The target is DNA polymerase subunit beta from Alphaproteobacteria, possibly a single domain of it.

Target sequence: MIDERNIQQIGTLLAEAIGPSRIILFGSFARGDAREESDLDLLVVEPAVENRVREITRLQQLLRPLRIPVDLLVCSVAEMEERRTYSSGAIYWALQEGRIIHDSLG

Starting antibody Fv, with VH and VL each numbered sequentially: VH: QVQLVQSGAEVKKPGASVKLSCKASGFSSNKYIISWVRQAPGQGLEWMGEINMPYLFPNYAQKFQGRVTITADTSTSTAYMELSSLRSEDTAVYYCARIFYEDDEDYPGDLIFYIDSWGQGTLVTVSS VL: DIQMTQSPSSLSASVGDKVTITCHASQGISNGPAWYQQKPGKAPKPLIYAASNLASGVPSRFSGGGSGADYTLTISSLQPEDFATYYCQQFYINPVTFGQGTKVEIK

The two are predicted to dock like this:
Amino acid sequence: MIDERNIQQIGTLLAEAIGPSRIILFGSFARGDAREESDLDLLVVEPAVENRVREITRLQQLLRPLRIPVDLLVCSVAEMEERRTYSSGAIYWALQEGRIIHDSLG
Amino acid sequence: QVQLVQSGAEVKKPGASVKLSCKASGFSSNKYIISWVRQAPGQGLEWMGEINMPYLFPNYAQKFQGRVTITADTSTSTAYMELSSLRSEDTAVYYCARIFYEDDEDYPGDLIFYIDSWGQGTLVTVSS
Amino acid sequence: DIQMTQSPSSLSASVGDKVTITCHASQGISNGPAWYQQKPGKAPKPLIYAASNLASGVPSRFSGGGSGADYTLTISSLQPEDFATYYCQQFYINPVTFGQGTKVEIK
């Protein structure tokens, strides 16, 4: 099972591919109740996102050689601020319950 | 030619640790994974874990979590596997193997993984 | 964990026979299995990857097939050097798992 050191390595790897970003761990790994088969749930916040599906694909490809199950969500800073108070869903709950593992947004 | 050369046989007592090495040569790229697989006498193959060489990112089988440590030295192209708290059932031949990976042309964004090379094996005997 | 179950566990065959070994995965595997040949005292040797692709230097009498959860390794005309133990393996999810092996012996 993935440990905290490995989680931090993944955060660093993503941040190097993106530049300025905030990476938030959520779900079972953030709660501390992850099981062997649990996906690693990450929200990636970028200053701007032109195409969310393409960006998720790009980041997933980066992580595929690590052979770990990862669920990625991607949003812009603007979307993060809007969803902090006005919606529910995966991004909202990631922001409420998640743990920041990398933050280089200015 | 691609070769994986492993360290020599070991004889250990229960409770000891062993650290095995696997030196890779003949590879043109560092984009590969070194996997550790063991085989007890008369038994099949059992995966223990692996290390991704570009990122030095290890994965372990849950059965060995806490007892196995897999590391690598990229300057020498050598992977290591250390198994602690040895028991008689750890008596086995330990293989390293190279996992190559490439893009899946039929499913963009996916990878195809396969072992293209095996080391010669290292016998570890654990006896009192 | 994905269990890989090979059938048969052993078989006896003569030179020239067609041999088919099956591998059943406990759930579907999208990339298909790899297959290995192992002789006593030797490391495994790759035969097939991604269900049906021949590894480098493997004779064309070896072939792989199947899809979903059910896969086969076929030796079209058994040769004296083919008497060995054969393993299937999945790379779909960790932990990596192997079949229990199929021993092919001289009749």
């Amino acid at each position: 099972m993935i440990d905290e050191r490995n989680i931090q390595q993944i955060g660093t790897l993503l941040a190097e591919a993106i530049g300025p970003s905030r990476i938030i761990l959520f779900g079972s790994f953030a709660r501390g109740d992850a099981r062997e088969e649990s996906d690693l749930d990450l929200l990636v916040v970028e200053p701007a996102v032109e195409n969310r599906v393409r960006e998720i694909t790009r980041l997933q490809q980066l992580l595929r050689p690590l052979r770990i199950p990862v669920d990625l969500l991607v949003c812009s800073v603007a979307e993060m601020e809007e969803r902090r108070t006005y919606s529910s869903g995966a991004i909202y709950w990631a922001l409420q319950e998640g743990r920041i593992i990398h933050d280089s947004l200015g | 030619q691609v070769q994986l050369v492993q360290s020599g046989a070991e004889v250990k007592k229960p409770g000891a640790s062993v650290k095995l090495s696997c030196k890779a040569s003949g590879f043109s790229s560092n984009k590969y994974i070194i996997s550790w697989v063991r085989q007890a006498p008369g038994q099949g193959l059992e995966w223990m874990g692996e290390i991704n060489m570009p990122y030095l990112f290890p994965n372990y089988a849950q059965k060995f979590q806490g007892r196995v440590t897999i590391t690598a030295d990229t300057s020498t192209s050598t992977a290591y596997m250390e198994l602690s708290s040895l028991r008689s059932e750890d008596t086995a031949v330990y293989y390293c193997a190279r996992i190559f990976y490439e893009d899946d042309e039929d499913y963009p964004g996916d990878l195809i993984f396969y072992i293209d090379s095996w080391g010669q094996g290292t016998l570890v005997t654990v006896s009192s | 964990d994905i269990q890989m179950t090979q059938s048969p566990s052993s078989l006896s065959a003569s030179v020239g026979d067609k041999v088919t070994i099956t591998c059943h995965a406990s759930q579907g595997i999208s990339n298909g299995p790899a297959w290995y040949q192992q002789k006593p005292g030797k490391a495994p040797k790759p035969l097939i990857y991604a269900a049906s692709n021949l590894a480098s230097g493997v004779p064309s009498r070896f072939s792989g097939g199947g899809s979903g959860a059910d896969y086969t390794l076929t030796i079209s005309s058994l040769q004296p050097e083919d008497f060995a133990t054969y393993y299937c393996q999945q790379f779909y999810i960790n932990p990596v798992t192997f079949g229990q092996g199929t021993k092919v012996e001289i009749k």

All structures and binding outcomes here are computed, not measured.

What does VH I33F/L56F/F57W/G109L do to binding? In the antibody, I33 grazes target P65 and R67, L56 grazes Q9, and the G109 backbone hydrogen-bonds to R64. F57, in CDR-H2, lies against target N6, Q9, I10, L66 and I68.

Prediction: The variant is expected to hurt badly, and it has no reliable pose. Every side chain grows, so crowding is plausible. The starting design remains the running best.

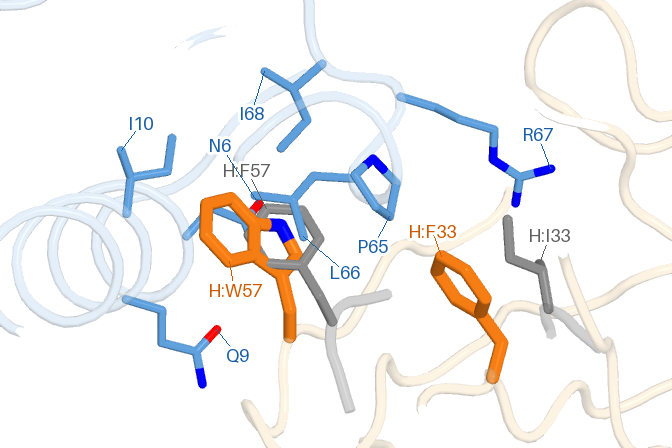
VH F57W and I33F near target N6, Q9, I10 and P65 to I68, with old side chains gray, new ones orange and target residues blue. In every panel, a dashed line is a polar contact in that particular model; some don't hold up in repeat predictions, and the text doesn't count them.

How does VH I33F/Y55W/G109N/D110A fare? Besides I33 and G109, it changes Y55, which rests on target L13 and L66, and D110, which forms a salt bridge with target R64.

Prediction: These mutations are expected to hurt. The placement is uncertain, leaving added bulk and the missing charge as possible causes.

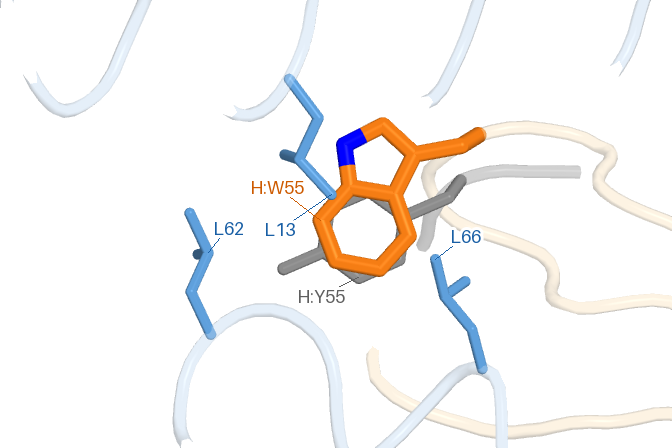
VH Y55W with target L13, L62 and L66.

What about VH L56Y/N59Y with VL F91W/P95S? VH L56 brushes target Q9, and VH N59 hydrogen-bonds to the L66 backbone. In CDR-L3, the F91 backbone bonds to target R67, while P95 has no steady contact.

Prediction: A large loss is expected, with no dependable pose. The bigger rings may not fit, or losing the proline may loosen CDR-L3.

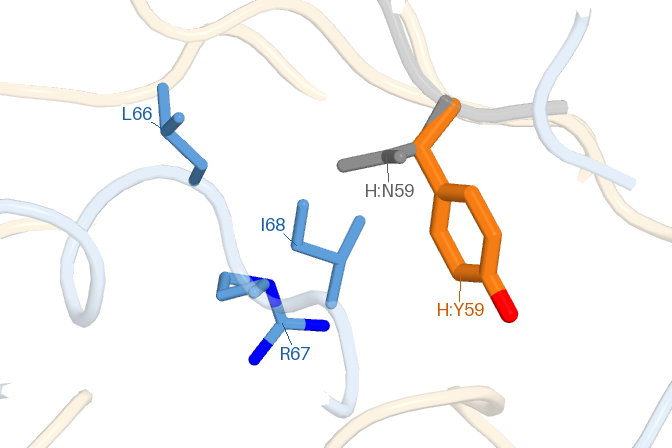
VH N59Y, overlaid on the earlier pose, with target L66, R67 and I68.

Consider VH F57H/G109E/L111Q with VL F91Y: what follows? VH F57 covers the patch around target I10, and VH L111 sits against R64 and P65. The backbones of VH G109 and VL F91 bond to target R64 and R67, respectively.

Prediction: This set is expected to hurt greatly. No pose is trustworthy, but histidine and glutamine probably cover nonpolar surface less well than the residues they replace.

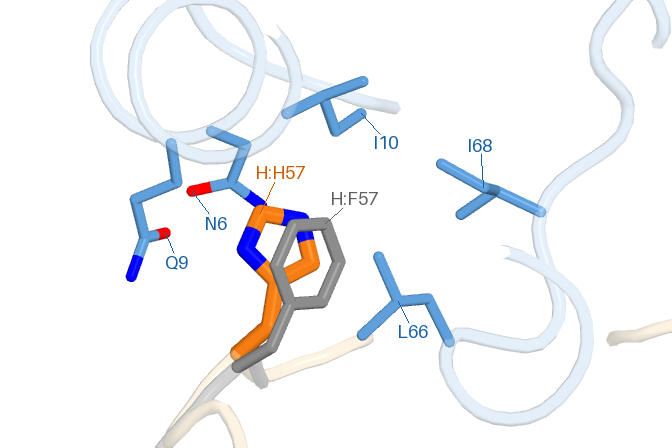
VH F57H, overlaid on the earlier pose, with target N6, Q9, I10, L66 and I68.

What if aromatic rings become aliphatic chains, in VH F57I/Y101L? F57 spans the target surface from N6 to I68, and Y101, in CDR-H3, leans on target P65.

Prediction: The pair is expected to hurt severely, and the pose is unresolved. Both replacements are hydrophobic, so shape probably matters at one or both positions.

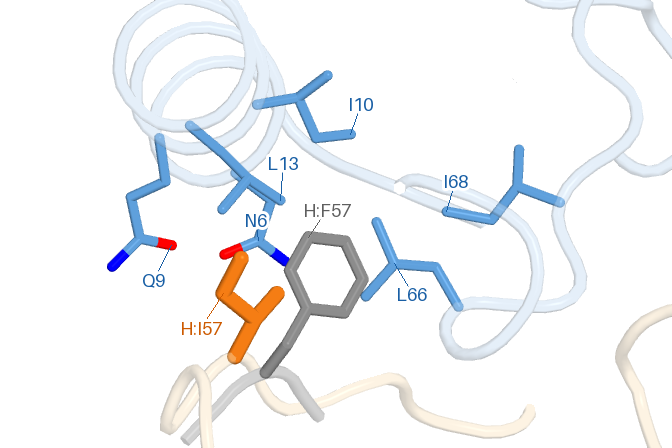
VH F57I with target N6, Q9, I10, L13, L66 and I68.

How does VH I33R/G109K/F113L with VL F91Y compare? VH I33 skims target P65 and R67, and VH F113 lies against R67. VH G109 and VL F91 offer backbone bonds to the target's arginines.

Prediction: It is expected to hurt a great deal. No reliable pose emerges, though new positive charges near target R64 and R67 could be repelled.

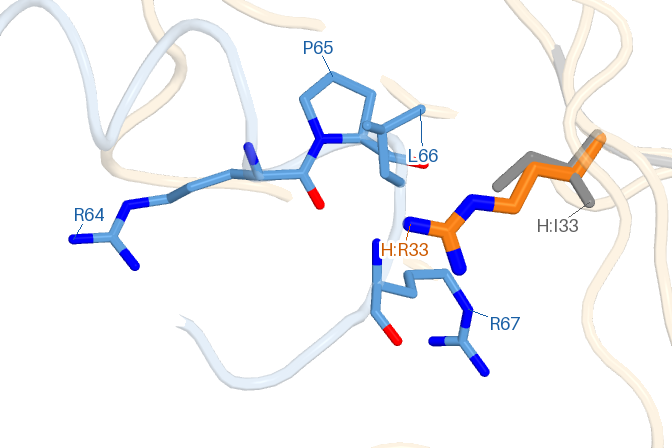
VH I33R, overlaid on the earlier pose, with target R64, P65, L66 and R67.

What comes of VH D110Y with VL N94E? VH D110 pairs with target R64, and VL N94 hydrogen-bonds to R67, including its backbone.

Prediction: The change is expected to hurt, and the binding mode is uncertain. Glutamate might seem a natural partner for arginine, but it cannot donate a hydrogen bond as asparagine can. The tyrosine could equally be responsible.

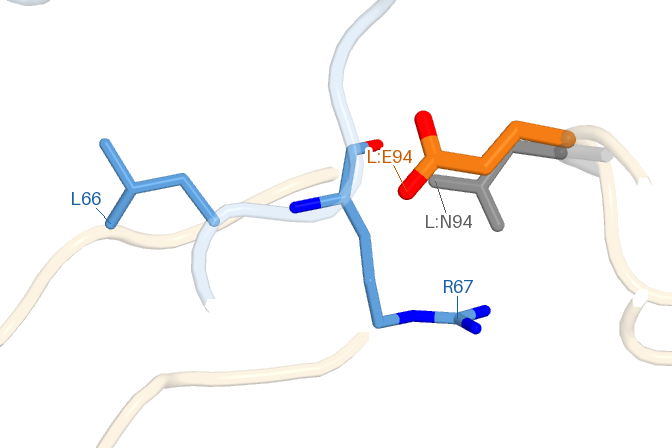
VL N94E, overlaid on the earlier pose, with target L66 and R67.

Where does VH N52I/D110T/L111F/F113V lead? N52 hydrogen-bonds to the backbone of target P65. In CDR-H3, D110 pairs with target R64, L111 touches R64 and P65, and F113 touches R67.

Prediction: Little change is expected, and the variant is not kept. VH I52 packs against target P65 and L66, F111 extends to R67, and Y55 gains contact with L62 and P65. VH T110 and V113 make no steady contact, and N59 loses its bond. New packing may offset the lost interactions.

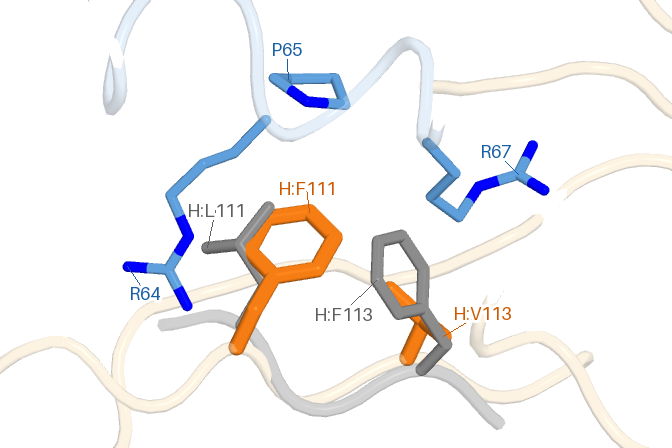
VH L111F and F113V with target R64, P65 and R67.

What happens when rings replace rings, in VH Y55F/F57W? Y55 rests on target L13 and L66, and F57 shares L66 while reaching the helix bearing N6, Q9 and I10.

Prediction: A steep drop is expected, with no dependable pose. Either the tyrosine's hydroxyl matters or tryptophan fits poorly, and this pair cannot separate the two.

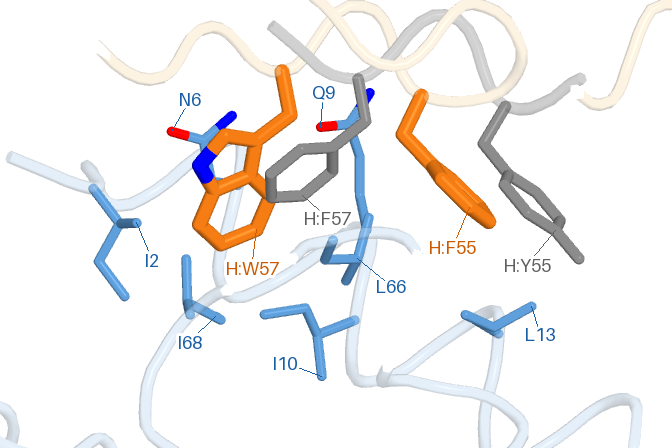
VH F57W and Y55F with target I2, N6, Q9, I10, L13, L66 and I68.

What is the effect of VH N52E/L56S with VL N94D/P95T? VH N52 bonds to the target P65 backbone, and VL N94 to R67. VH L56 grazes Q9, while VL P95 has no steady partner.

Prediction: The combination is expected to hurt considerably. The pose is uncertain, but acids placed near backbone carbonyls may be unfavorable, and CDR-L3 again loses its proline.

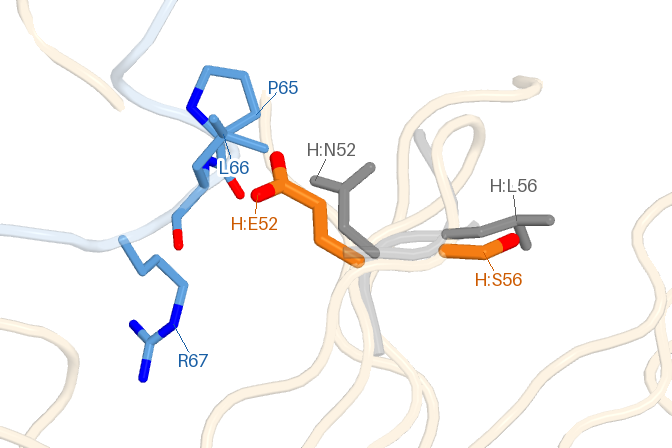
VH N52E and L56S, overlaid on the earlier pose, with target P65, L66 and R67.

How does CDR-H2 respond to VH E50L/N52Y/F57D/N59Y? E50 forms a salt bridge with target R67, N52 and N59 bond to the backbone of P65 and L66, and F57 covers the patch around I10.

Prediction: This variant is expected to hurt heavily and lacks a reliable pose. Removing R67's charge partner and putting aspartate on nonpolar surface are both plausible causes.

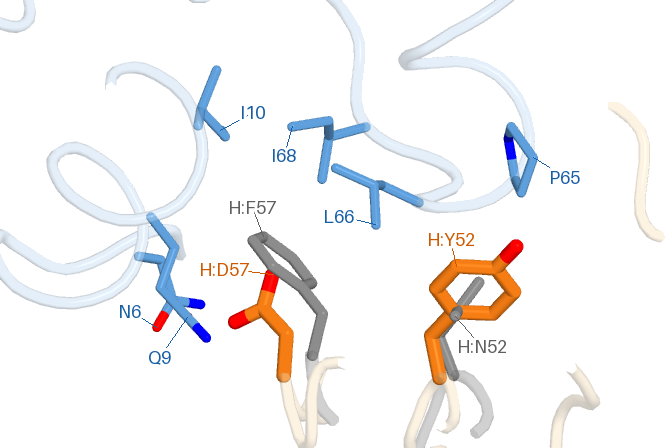
VH F57D and N52Y, overlaid on the earlier pose, with target N6, Q9, I10, P65, L66 and I68.

And VH N52W/D110E? N52 bonds to the backbone of target P65, and D110 pairs with target R64.

Prediction: It is expected to make no real difference, so the running best stays. VH W52 reaches target L13, P65 and L66, while E110 only grazes R64. Hydrogen bonds appear to target M1, D3 and N6, but VH Y55 loses L66 and F57 loses I68. Gains and losses may cancel.

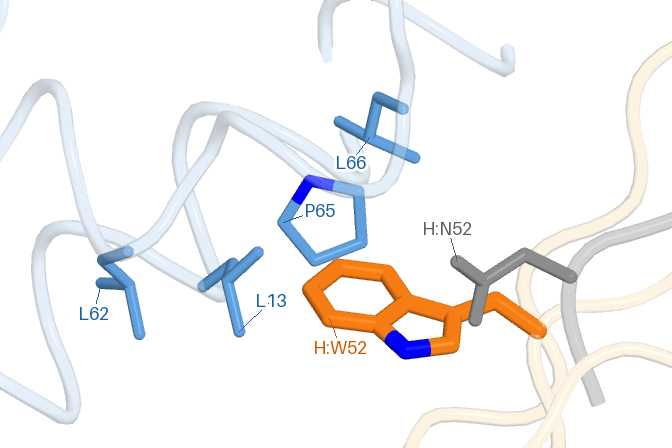
VH N52W with target L13, L62, P65 and L66.

What does VH P58A with VL A55Q bring? VH P58, in CDR-H2, lightly touches target N6. VL A55, in CDR-L2, has no steady contact.

Prediction: The pair is expected to help and becomes the running best. The VH A58 backbone hydrogen-bonds to target N6, and the backbones of VH L56 and Y60 bond to Q9 and M1. VL F91 packs against R67, while VH N59 loses its bond. Replacing proline frees a backbone NH and may let the loop settle against the helix. VL Q55 still has no steady contact, though an indirect role remains possible.

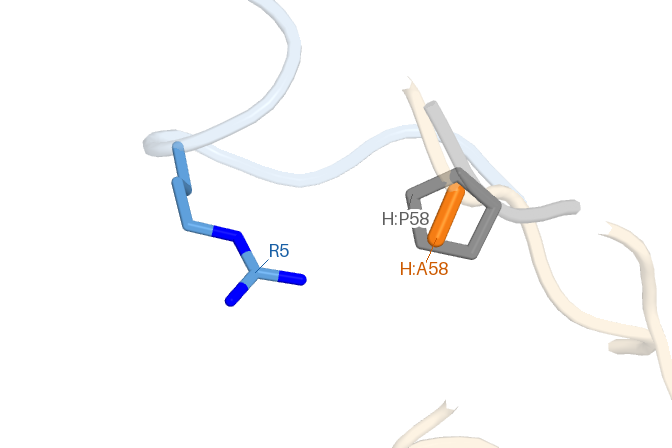
VH P58A with target R5.

On this background, what does VH D110E/F113Y do? D110 pairs with target R64, and F113 lies against P65 and R67.

Prediction: These mutations are expected to hurt. VH Y113 bonds to the R64 backbone and keeps R67 but loses P65, and E110 again only skims R64. The VH Y60 bond to M1 and the VL F91 packing on R67 disappear. The new hydrogen bond apparently does not repay these losses.

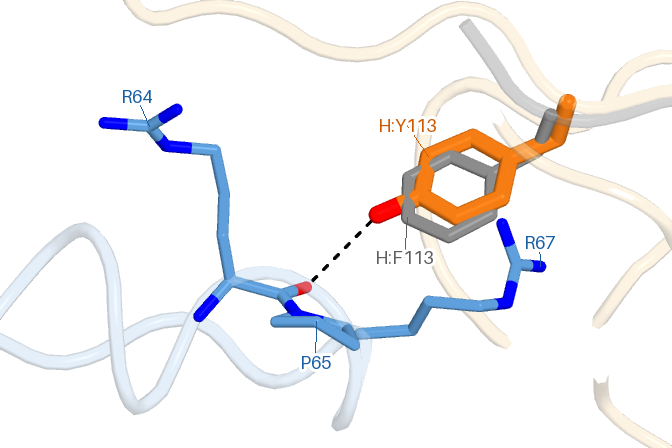
VH F113Y with target R64, P65 and R67.

How about VH L56Q/D103P with VL F91G/N94L? The VH L56 backbone bonds to target Q9, and VH D103 has no steady partner. VL F91 lies against target R67, and VL N94 hydrogen-bonds to it.

Prediction: This variant is expected to help, and it takes over as the running best. VL G91 bonds to R67 through its backbone, and L94 packs against that arginine. VH Q56 keeps the Q9 bond and P103 makes no steady contact. VH N59 regains its bond, while Y60 loses its own. More room and a nonpolar neighbor may suit R67's long side chain, though no mutation is tested alone.

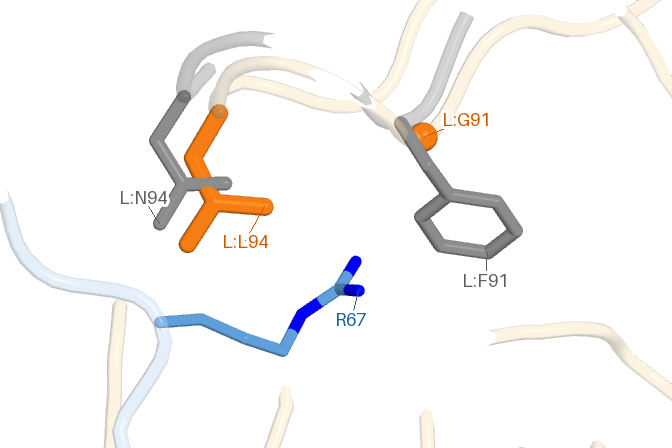
VL N94L and F91G with target R67.

What results from VH Q56L/N59V/I99V with VL P33L? The VH Q56 backbone bonds to target Q9, VH N59 bonds to the L66 backbone, and VH I99 grazes R67. VL P33, in CDR-L1, has no steady contact.

Prediction: The set is expected to help, making a new running best. The restored VH L56 keeps the Q9 bond, V59 brushes target I2, N6 and I68, and N52 regains packing on L66. VH V99 still grazes R67, and VL L33 has no steady partner. Valine may suit the nearby isoleucines, but these light contacts do not clearly explain the gain.

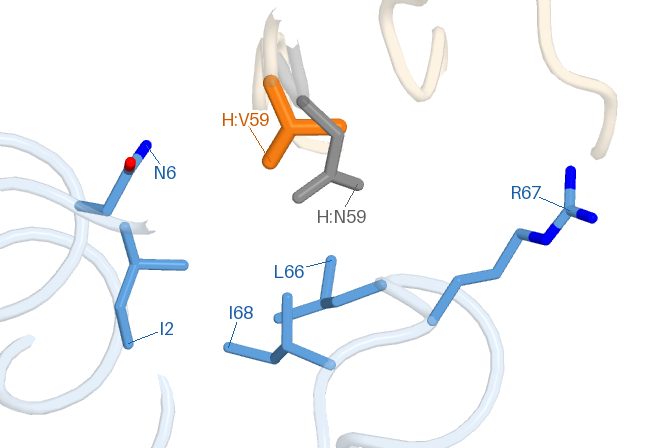
VH N59V with target I2, N6, L66, R67 and I68.

What happens with VH Y55N/L56Q/G109D/F113W? Y55 rests on target L13 and L66, and F113 on P65 and R67. The L56 and G109 backbones bond to target Q9 and R64, respectively.

Prediction: It is expected to hurt sharply, with no reliable pose. Since Q56 was tolerated earlier, likelier causes are the lost Y55 ring, a side chain at 109 or the bulk of W113.

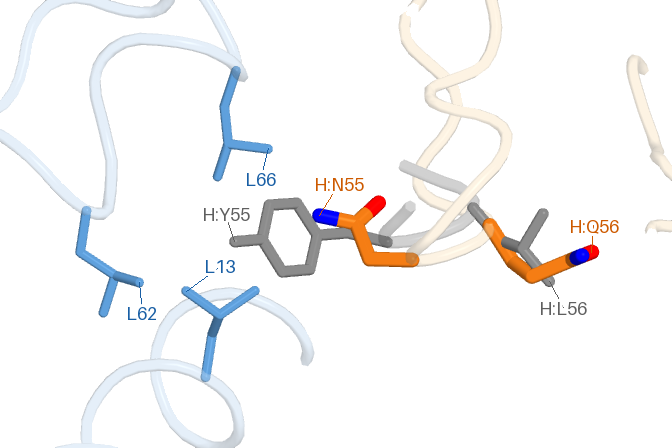
VH Y55N and L56Q, overlaid on the earlier pose, with target L13, L62 and L66.

The best design overall carries VH P58A/N59V/I99V/D103P and VL P33L/A55Q/F91G/N94L. It is predicted to bind far better than the start, with a confidently modelled interface.

Final sequence: VH: QVQLVQSGAEVKKPGASVKLSCKASGFSSNKYIISWVRQAPGQGLEWMGEINMPYLFAVYAQKFQGRVTITADTSTSTAYMELSSLRSEDTAVYYCARVFYEPDEDYPGDLIFYIDSWGQGTLVTVSS VL: DIQMTQSPSSLSASVGDKVTITCHASQGISNGLAWYQQKPGKAPKPLIYAASNLQSGVPSRFSGGGSGADYTLTISSLQPEDFATYYCQQGYILPVTFGQGTKVEIK

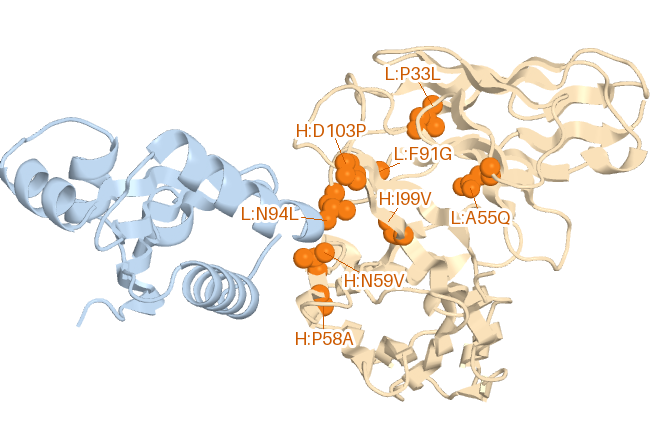
The final complex, with the target pale blue, the binder pale orange and side chains that differ from the start as orange spheres.

For this target, the predictions favor a binder that covers a nonpolar patch and surrounds the neighboring arginines. VH F57 and Y55 cover target I10, L13, L66 and I68, while VH Y101, L111 and F113 meet P65. Alanine at VH 58 and a small hydrophobic residue at VH 59 accompany gains, with the CDR-H2 backbone bonding to target N6 and Q9. Target R67 is best served by an acid at VH 50, phenylalanine at VH 113, glycine at VL 91 and leucine at VL 94. R64 meets the VH G109 backbone and D110, although its salt bridge can be lost at little net cost when packing grows at VH 52.

The predictions disfavor replacing VH Y55, F57 or G109, even with similar rings at the first two. They also disfavor tyrosine at VH 59, larger rings at VL 91, acids at VL 94 and loss of VL P95. Every variant combines mutations, so these preferences are inferred from patterns rather than isolated effects.